A phenylalanine on a strand near the end of the chain sits at the heart of this binding site, with a tyrosine, an isoleucine and a histidine for company and lysine-rich helices alongside. The site belongs to a bacterial EthD domain-containing protein, and the binder is an 87-residue minibinder.

Target sequence: MYKLIAIYKIPNDIDAFEKHYNEVHGPLAAKVPGLVELRVNKIQGTPAGASNLHIIAEMVFKNKDDFKVAMKSEENAAAGKDLMSFAKDIVSIHFAEEVVTKPL

Starting binder: MSGIEKVIEFIKEKAAELNPNSPLAAVFRLLIMILEFEVKDVIEEGASEGEREKEDREILEISEIFLKIADPNDETVKEIVKFIRSQ

Structures and effects on binding are all computed here, and none comes from an experiment.

At the start, the binder's helix 2 lays M33 and F37 against the target's strands and pairs E38 and D41 with target lysines. Helix 3 runs along the target from K72 to K81. Each candidate mutates the best binder so far, the incumbent, and is compared with it.

What do I34W and I62Y together do to binding? It is predicted to stay about the same. In helix 2, W34 settles against target M71 and F95, which isoleucine only grazed. In helix 3, Y62 keeps the contact with target K72 and hydrogen bonds to the backbone of M71. However, binder M33 loses target H94 and binder D41 stops resting on target K68, which may cancel the gains.

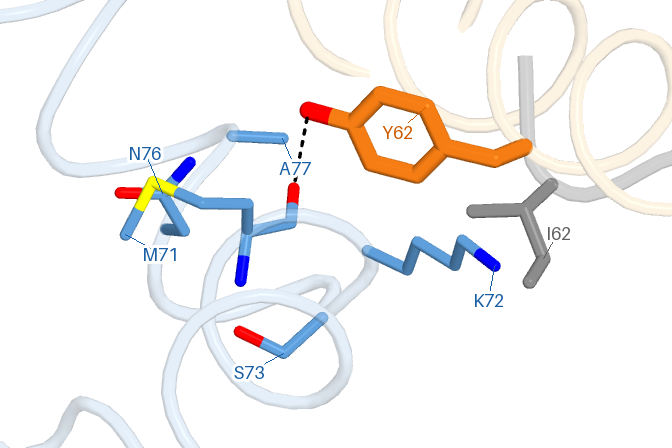
I62Y beside target M71 and K72, with the old side chain in gray, the new one in orange and target residues in blue. Here and below, any dashes link polar atoms that lie close in one sampled model; the description keeps to bonds found in a majority of the models.

Is S22D better, worse or the same as the incumbent? Worse, by prediction. This loop serine only brushes target K88, and with aspartate the binder has no reliable placement. An acid near a lysine sounds attractive, and the contacts don't explain the loss.

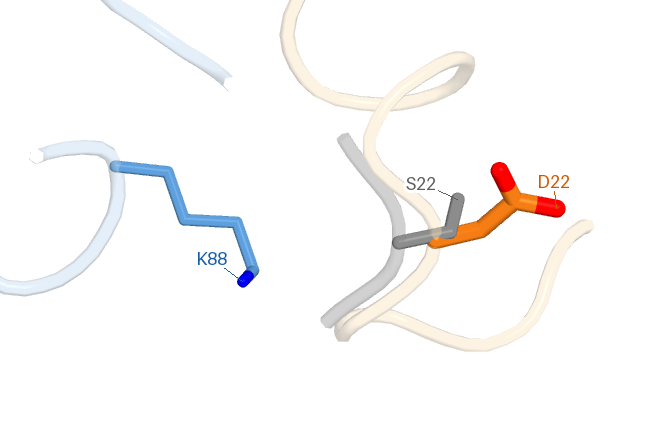
S22D next to target K88.

Would I65Y bind better or worse than the incumbent? It is predicted to bind worse. Binder I65, in helix 3, lies against target E74, while the tyrosine variant's position is uncertain. The larger ring may not fit where the compact isoleucine does.

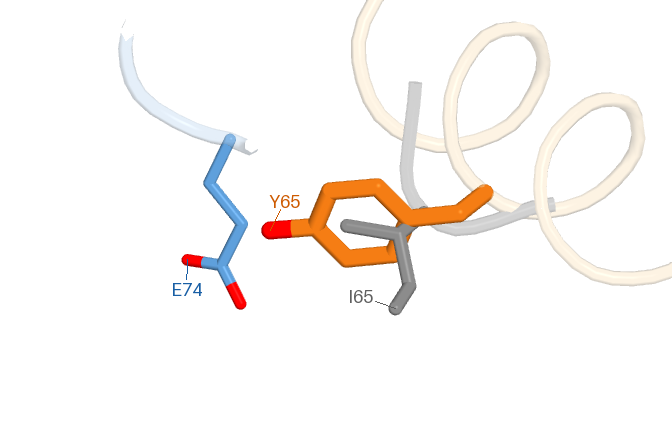
I65Y with target E74.

How do F37M and E45D, both in helix 2, affect binding? Predicted binding weakens. Binder F37 nestles among the target's aromatic Y2, F67 and F95, and binder E45 just reaches target K64 and K68. The pair removes a ring and shortens an acid, but without a dependable model of the complex, either could be responsible.

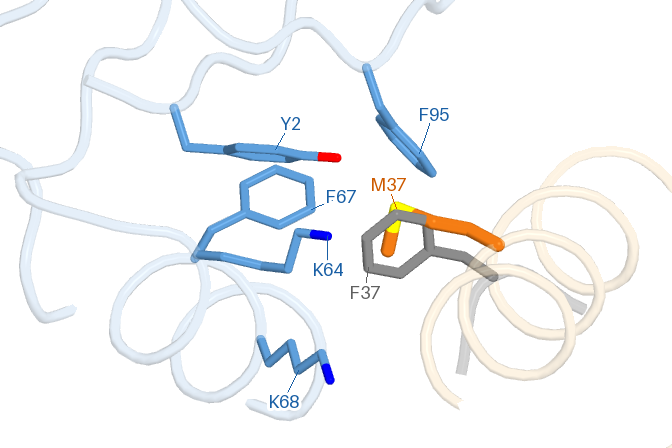
F37M among target Y2, F67 and F95.

Does L30S come out better, worse or level? The prediction is worse. Binder L30, in helix 2, covers target G80, and the serine variant cannot be placed with confidence. Glycine leaves room on a helix surface, which leucine probably fills better than a small polar side chain.

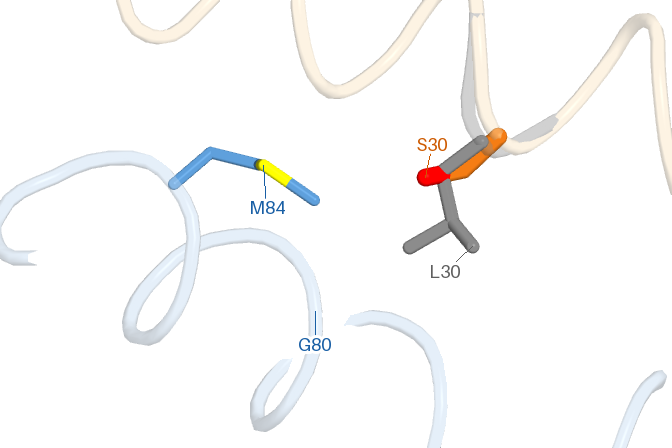
L30S, laid onto the incumbent's pose, near target G80 and M84.

Would E45D alone bind better or worse? Worse is the computed answer, again with no clear binding geometry. Glutamate is already at the limit of its reach to target K64 and K68, so aspartate, a carbon shorter, may fall short. The earlier loss with F37M therefore cannot be pinned on the methionine.

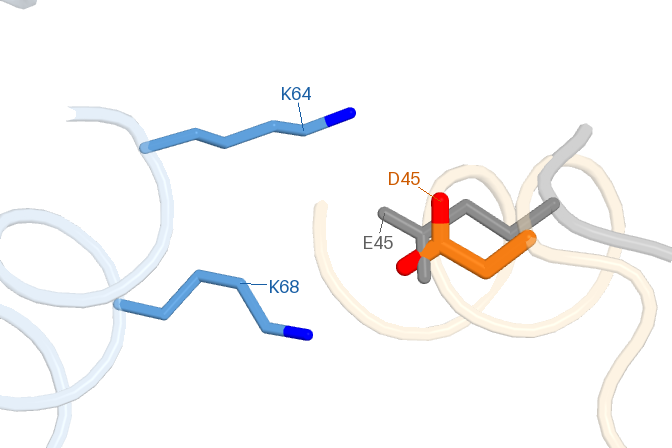
E45D near target K64 and K68.

What follows from combining M33D and F37V? Predicted binding becomes far weaker. Binder M33 lies across target I93, H94 and F95, beside the aromatic cluster that holds binder F37. The variant finds no convincing fit. Putting a charge on this greasy patch and shrinking the neighboring ring are both plausible costs, though their shares are unknown.

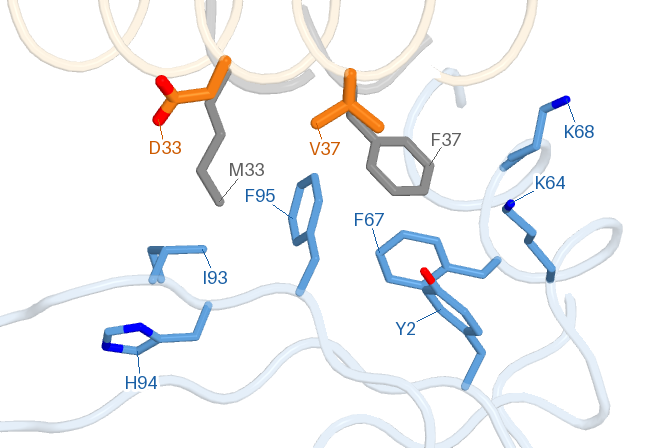
M33D and F37V, laid onto the incumbent's pose, with target Y2, F67, I93, H94 and F95.

Is I62F better, worse or the same for binding? It is predicted to be better, and becomes the incumbent. Like isoleucine, F62 leans on target K72, while binder I69 gives up target A78. A flat ring may cover the lysine's hydrocarbon stem more fully. Tyrosine here brought no net gain, but it came with I34W.

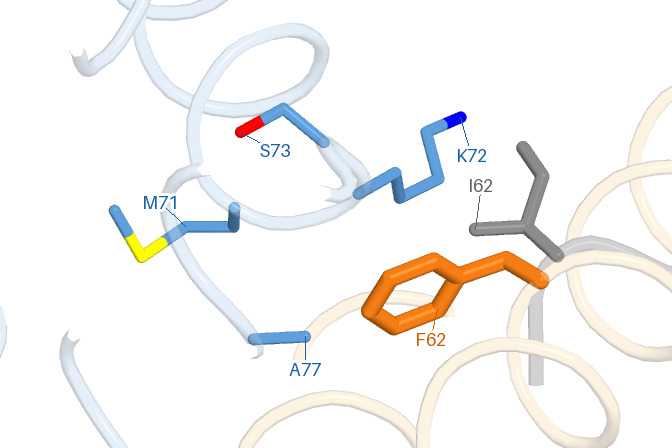
I62F beside target M71, K72, S73 and A77.

Would E38I with F66P bind better or worse? Far better in the prediction, and both mutations carry forward. In helix 2, position 38 trades a salt bridge to target K68 for nonpolar contact with K72. In helix 3, P66 touches target A77 as phenylalanine did. Binder L30 shifts from target G80 to I93, binder I69 leans onto target K81, and binder I59 leaves target K72. Exposed salt bridges compete with water, so hydrophobic contact may be worth more at 38, but this pair alone cannot assign the credit.

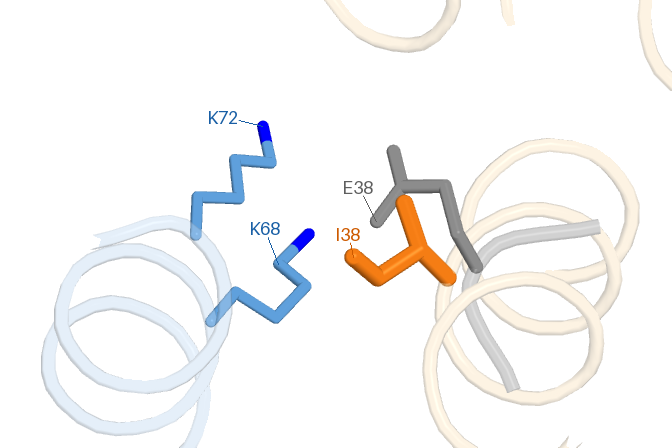
E38I with target K68 and K72.

What is the consequence of I34Q plus E55Q? Modelled binding weakens. Q34 rests on target M71, while position 55, in helix 3, has no lasting target contact before or after. Binder F37 and I38 also meet M71, and I38 loses target K72. That shift, or a polar amide in hydrophobic surroundings, could account for the decline.

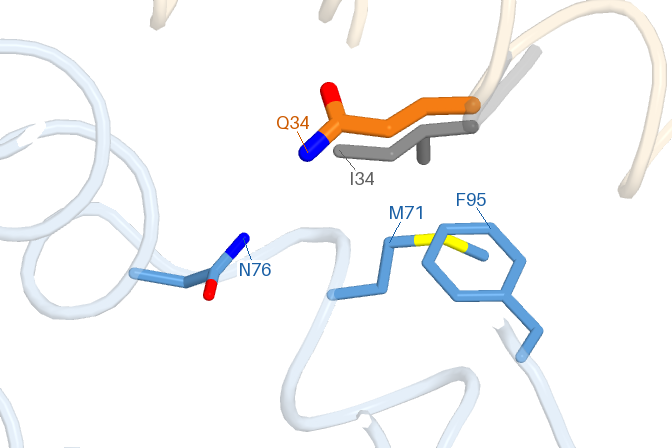
I34Q near target M71, N76 and F95.

Is A26Y with I38D better, worse or about equal? It is predicted to be far worse, with no trustworthy bound arrangement. In the incumbent, helix 2 tucks the small A26 against target M84 and sets I38 on target K72. Tyrosine may crowd the first spot, and aspartate gives up the nonpolar surface at the second.

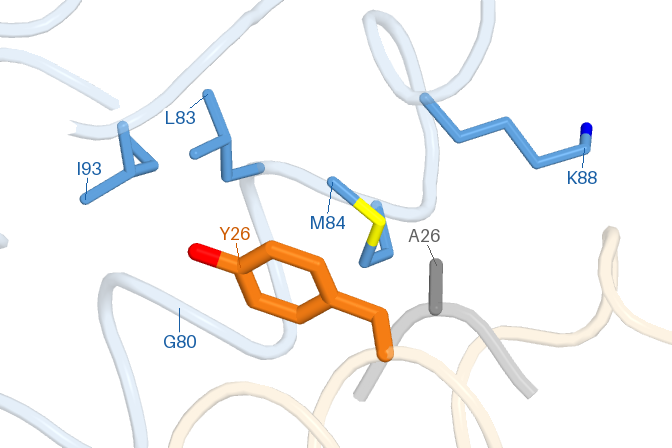
A26Y among target G80, L83, M84, K88 and I93.

Would I34L and A70I bind better or worse than the incumbent? The prediction is far worse. Locally things look fine: L34 meets target M71 and F95, and I70 in helix 3 makes a backbone hydrogen bond to target K81. Elsewhere, binder I69 gains target A78, but binder M33 and P66 lose target H94 and A77, respectively. These modest changes don't explain so large a drop.

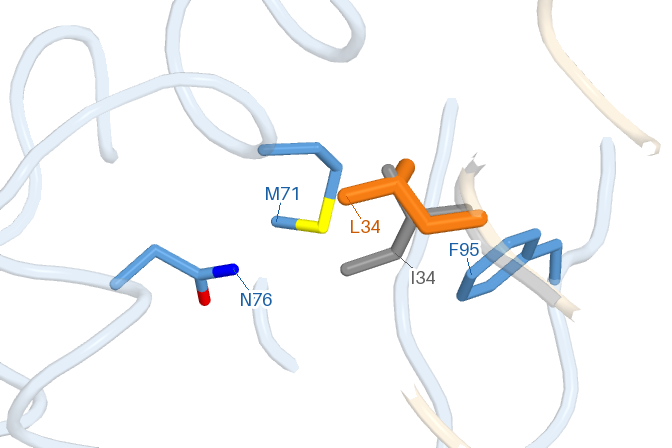
I34L with target M71, N76 and F95.

What happens to binding with A26Y and M33W? It is expected to be far weaker, and the binder's placement becomes uncertain. Flexible methionine can mold itself to target I93, H94 and F95 in a way rigid tryptophan may not. Both candidates carrying A26Y fare badly, which casts suspicion on bulk beside target M84 without isolating it.

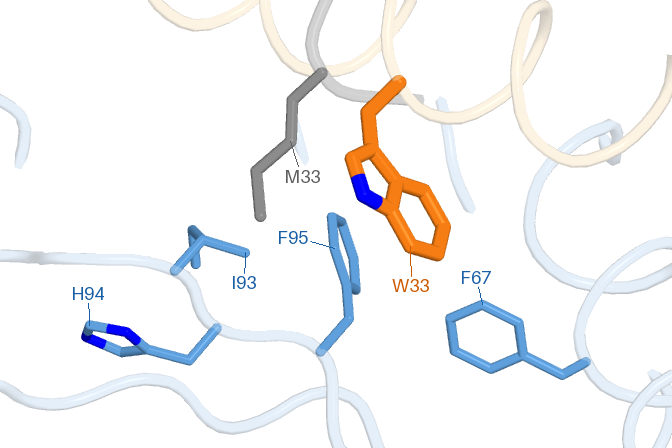
M33W beside target F67, I93, H94 and F95.

Is D41T with P66D better, worse or the same? About the same by prediction, so neither is kept. T41 still touches target K64 but lacks the aspartate's salt bridges to K64 and K68, and D66 stays against target A77. Binder E58 gains a salt bridge to target K72 and binder F62 reaches A77, perhaps in compensation.

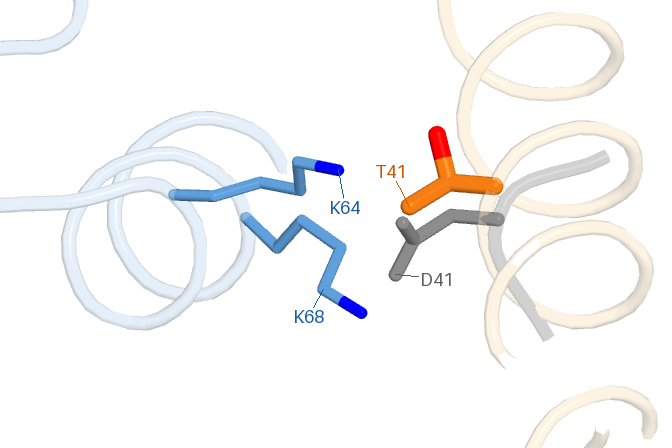
D41T near target K64 and K68.

Would I59L bind better or worse? It is predicted to bind better, and takes over as the incumbent. This helix 3 isoleucine has no persistent target contact, and leucine only skims target K72. The benefit may be indirect, with different branching adjusting how the helices sit: binder I38 now meets target K68, binder E45 forms a salt bridge to target K64, and binder F62 reaches target M71.

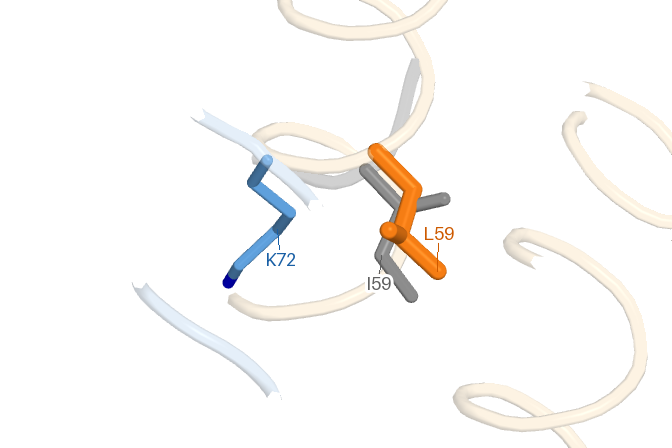
I59L next to target K72.

What does restoring phenylalanine with P66F do? Predicted binding is essentially unchanged, and proline stays. Either residue touches target A77. Binder L30, L59 and I69 gain packing with target G80, K72 and A78, respectively, while I69 eases off target K81. The tie suggests that E38I supplied most of the gain when it arrived with F66P.

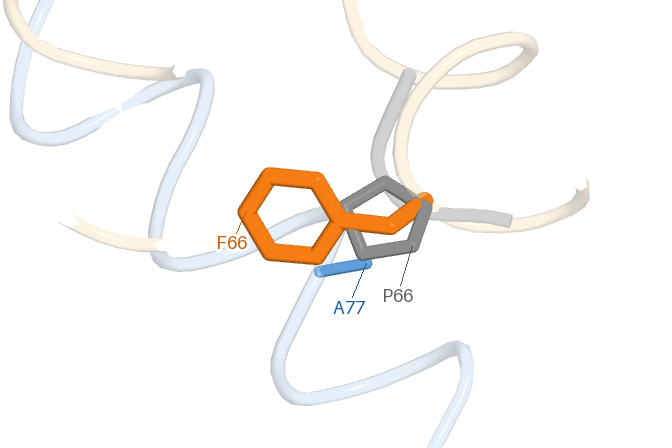
P66F beside target A77.

Is V27F with P66A better, worse or level? Better, as computed, and both join the incumbent. In helix 2, valine touched target M84, whereas F27 lies over target G80 and K81. A66 only grazes target A77. Binder L30 regains target G80, binder L59 settles onto target K72 and binder E45 adds a salt bridge to target K68, though binder F62 and I69 lose packing with target M71 and K81. A ring plausibly suits the open surface over a glycine, but neither mutation is tested alone.

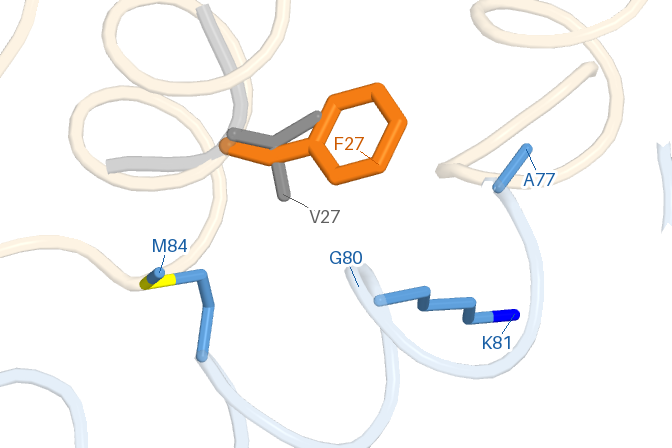
V27F among target A77, G80, K81 and M84.

Would P23Q with F62D bind better or worse? Neither: the prediction is about the same, and the incumbent stands. At the start of helix 2, Q23 keeps proline's contact with target K88 and adds M84 and S85. D62 still lies against target K72, and binder L30 loses target G80. The glutamine may offset the missing ring, or an acid may simply be another acceptable neighbor for that lysine.

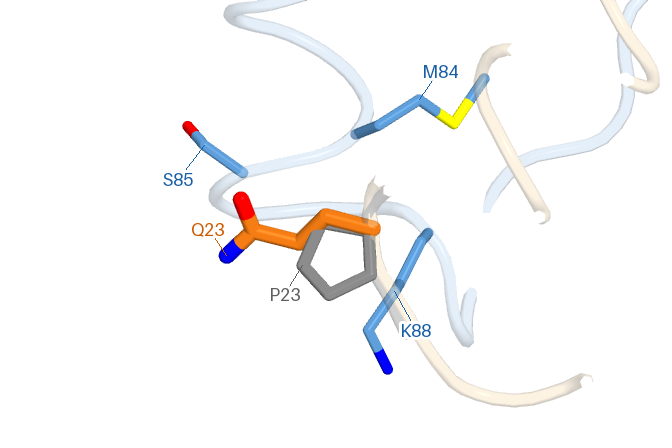
P23Q with target M84, S85 and K88.

The best design overall carries V27F, E38I, I59L, I62F and F66A. Its predicted binding is far better than the start's, and its interface is modelled with confidence.

Final binder: MSGIEKVIEFIKEKAAELNPNSPLAAFFRLLIMILEFIVKDVIEEGASEGEREKEDRELLEFSEIALKIADPNDETVKEIVKFIRSQ

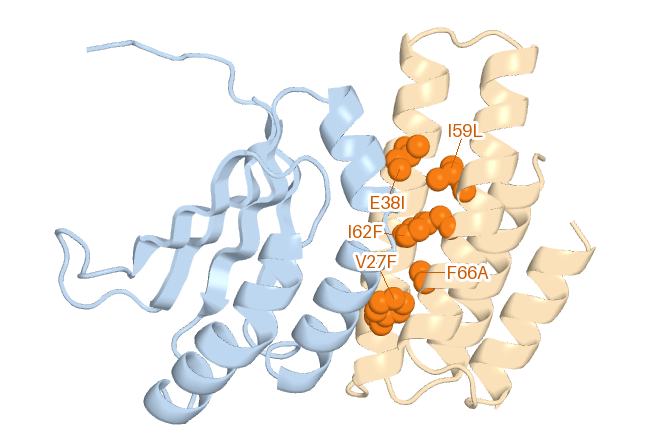
The final complex, with the target in pale blue, the binder in pale orange and the side chains that differ from the start as orange spheres.

The predictions favor a binder with a hydrophobic face along helix 2. Flexible M33 and aromatic F37 cover the patch around target F95, I34 meets target M71, L30 and F27 cover target G80, and a small A26 sits by target M84. The target's lysines appear to welcome both nonpolar contact and opposite charge. Binder I38, L59 and F62 gather around target K72, with binder E55 and E58 supplying salt bridges, while binder D41 and the longer E45 pair with target K64 and K68. On helix 3, I65 and I69 cover the target from E74 to A78, and position 66 seems tolerant.

On the binder, the predictions argue against serine at 30, tyrosine at 65 and aspartate at 22 or 45. With less certainty, since the mutations came in pairs, they also discourage bulk at 26 or 70, charge or a large ring at 33, glutamine or leucine at 34, losing the ring at 37 and aspartate at 38.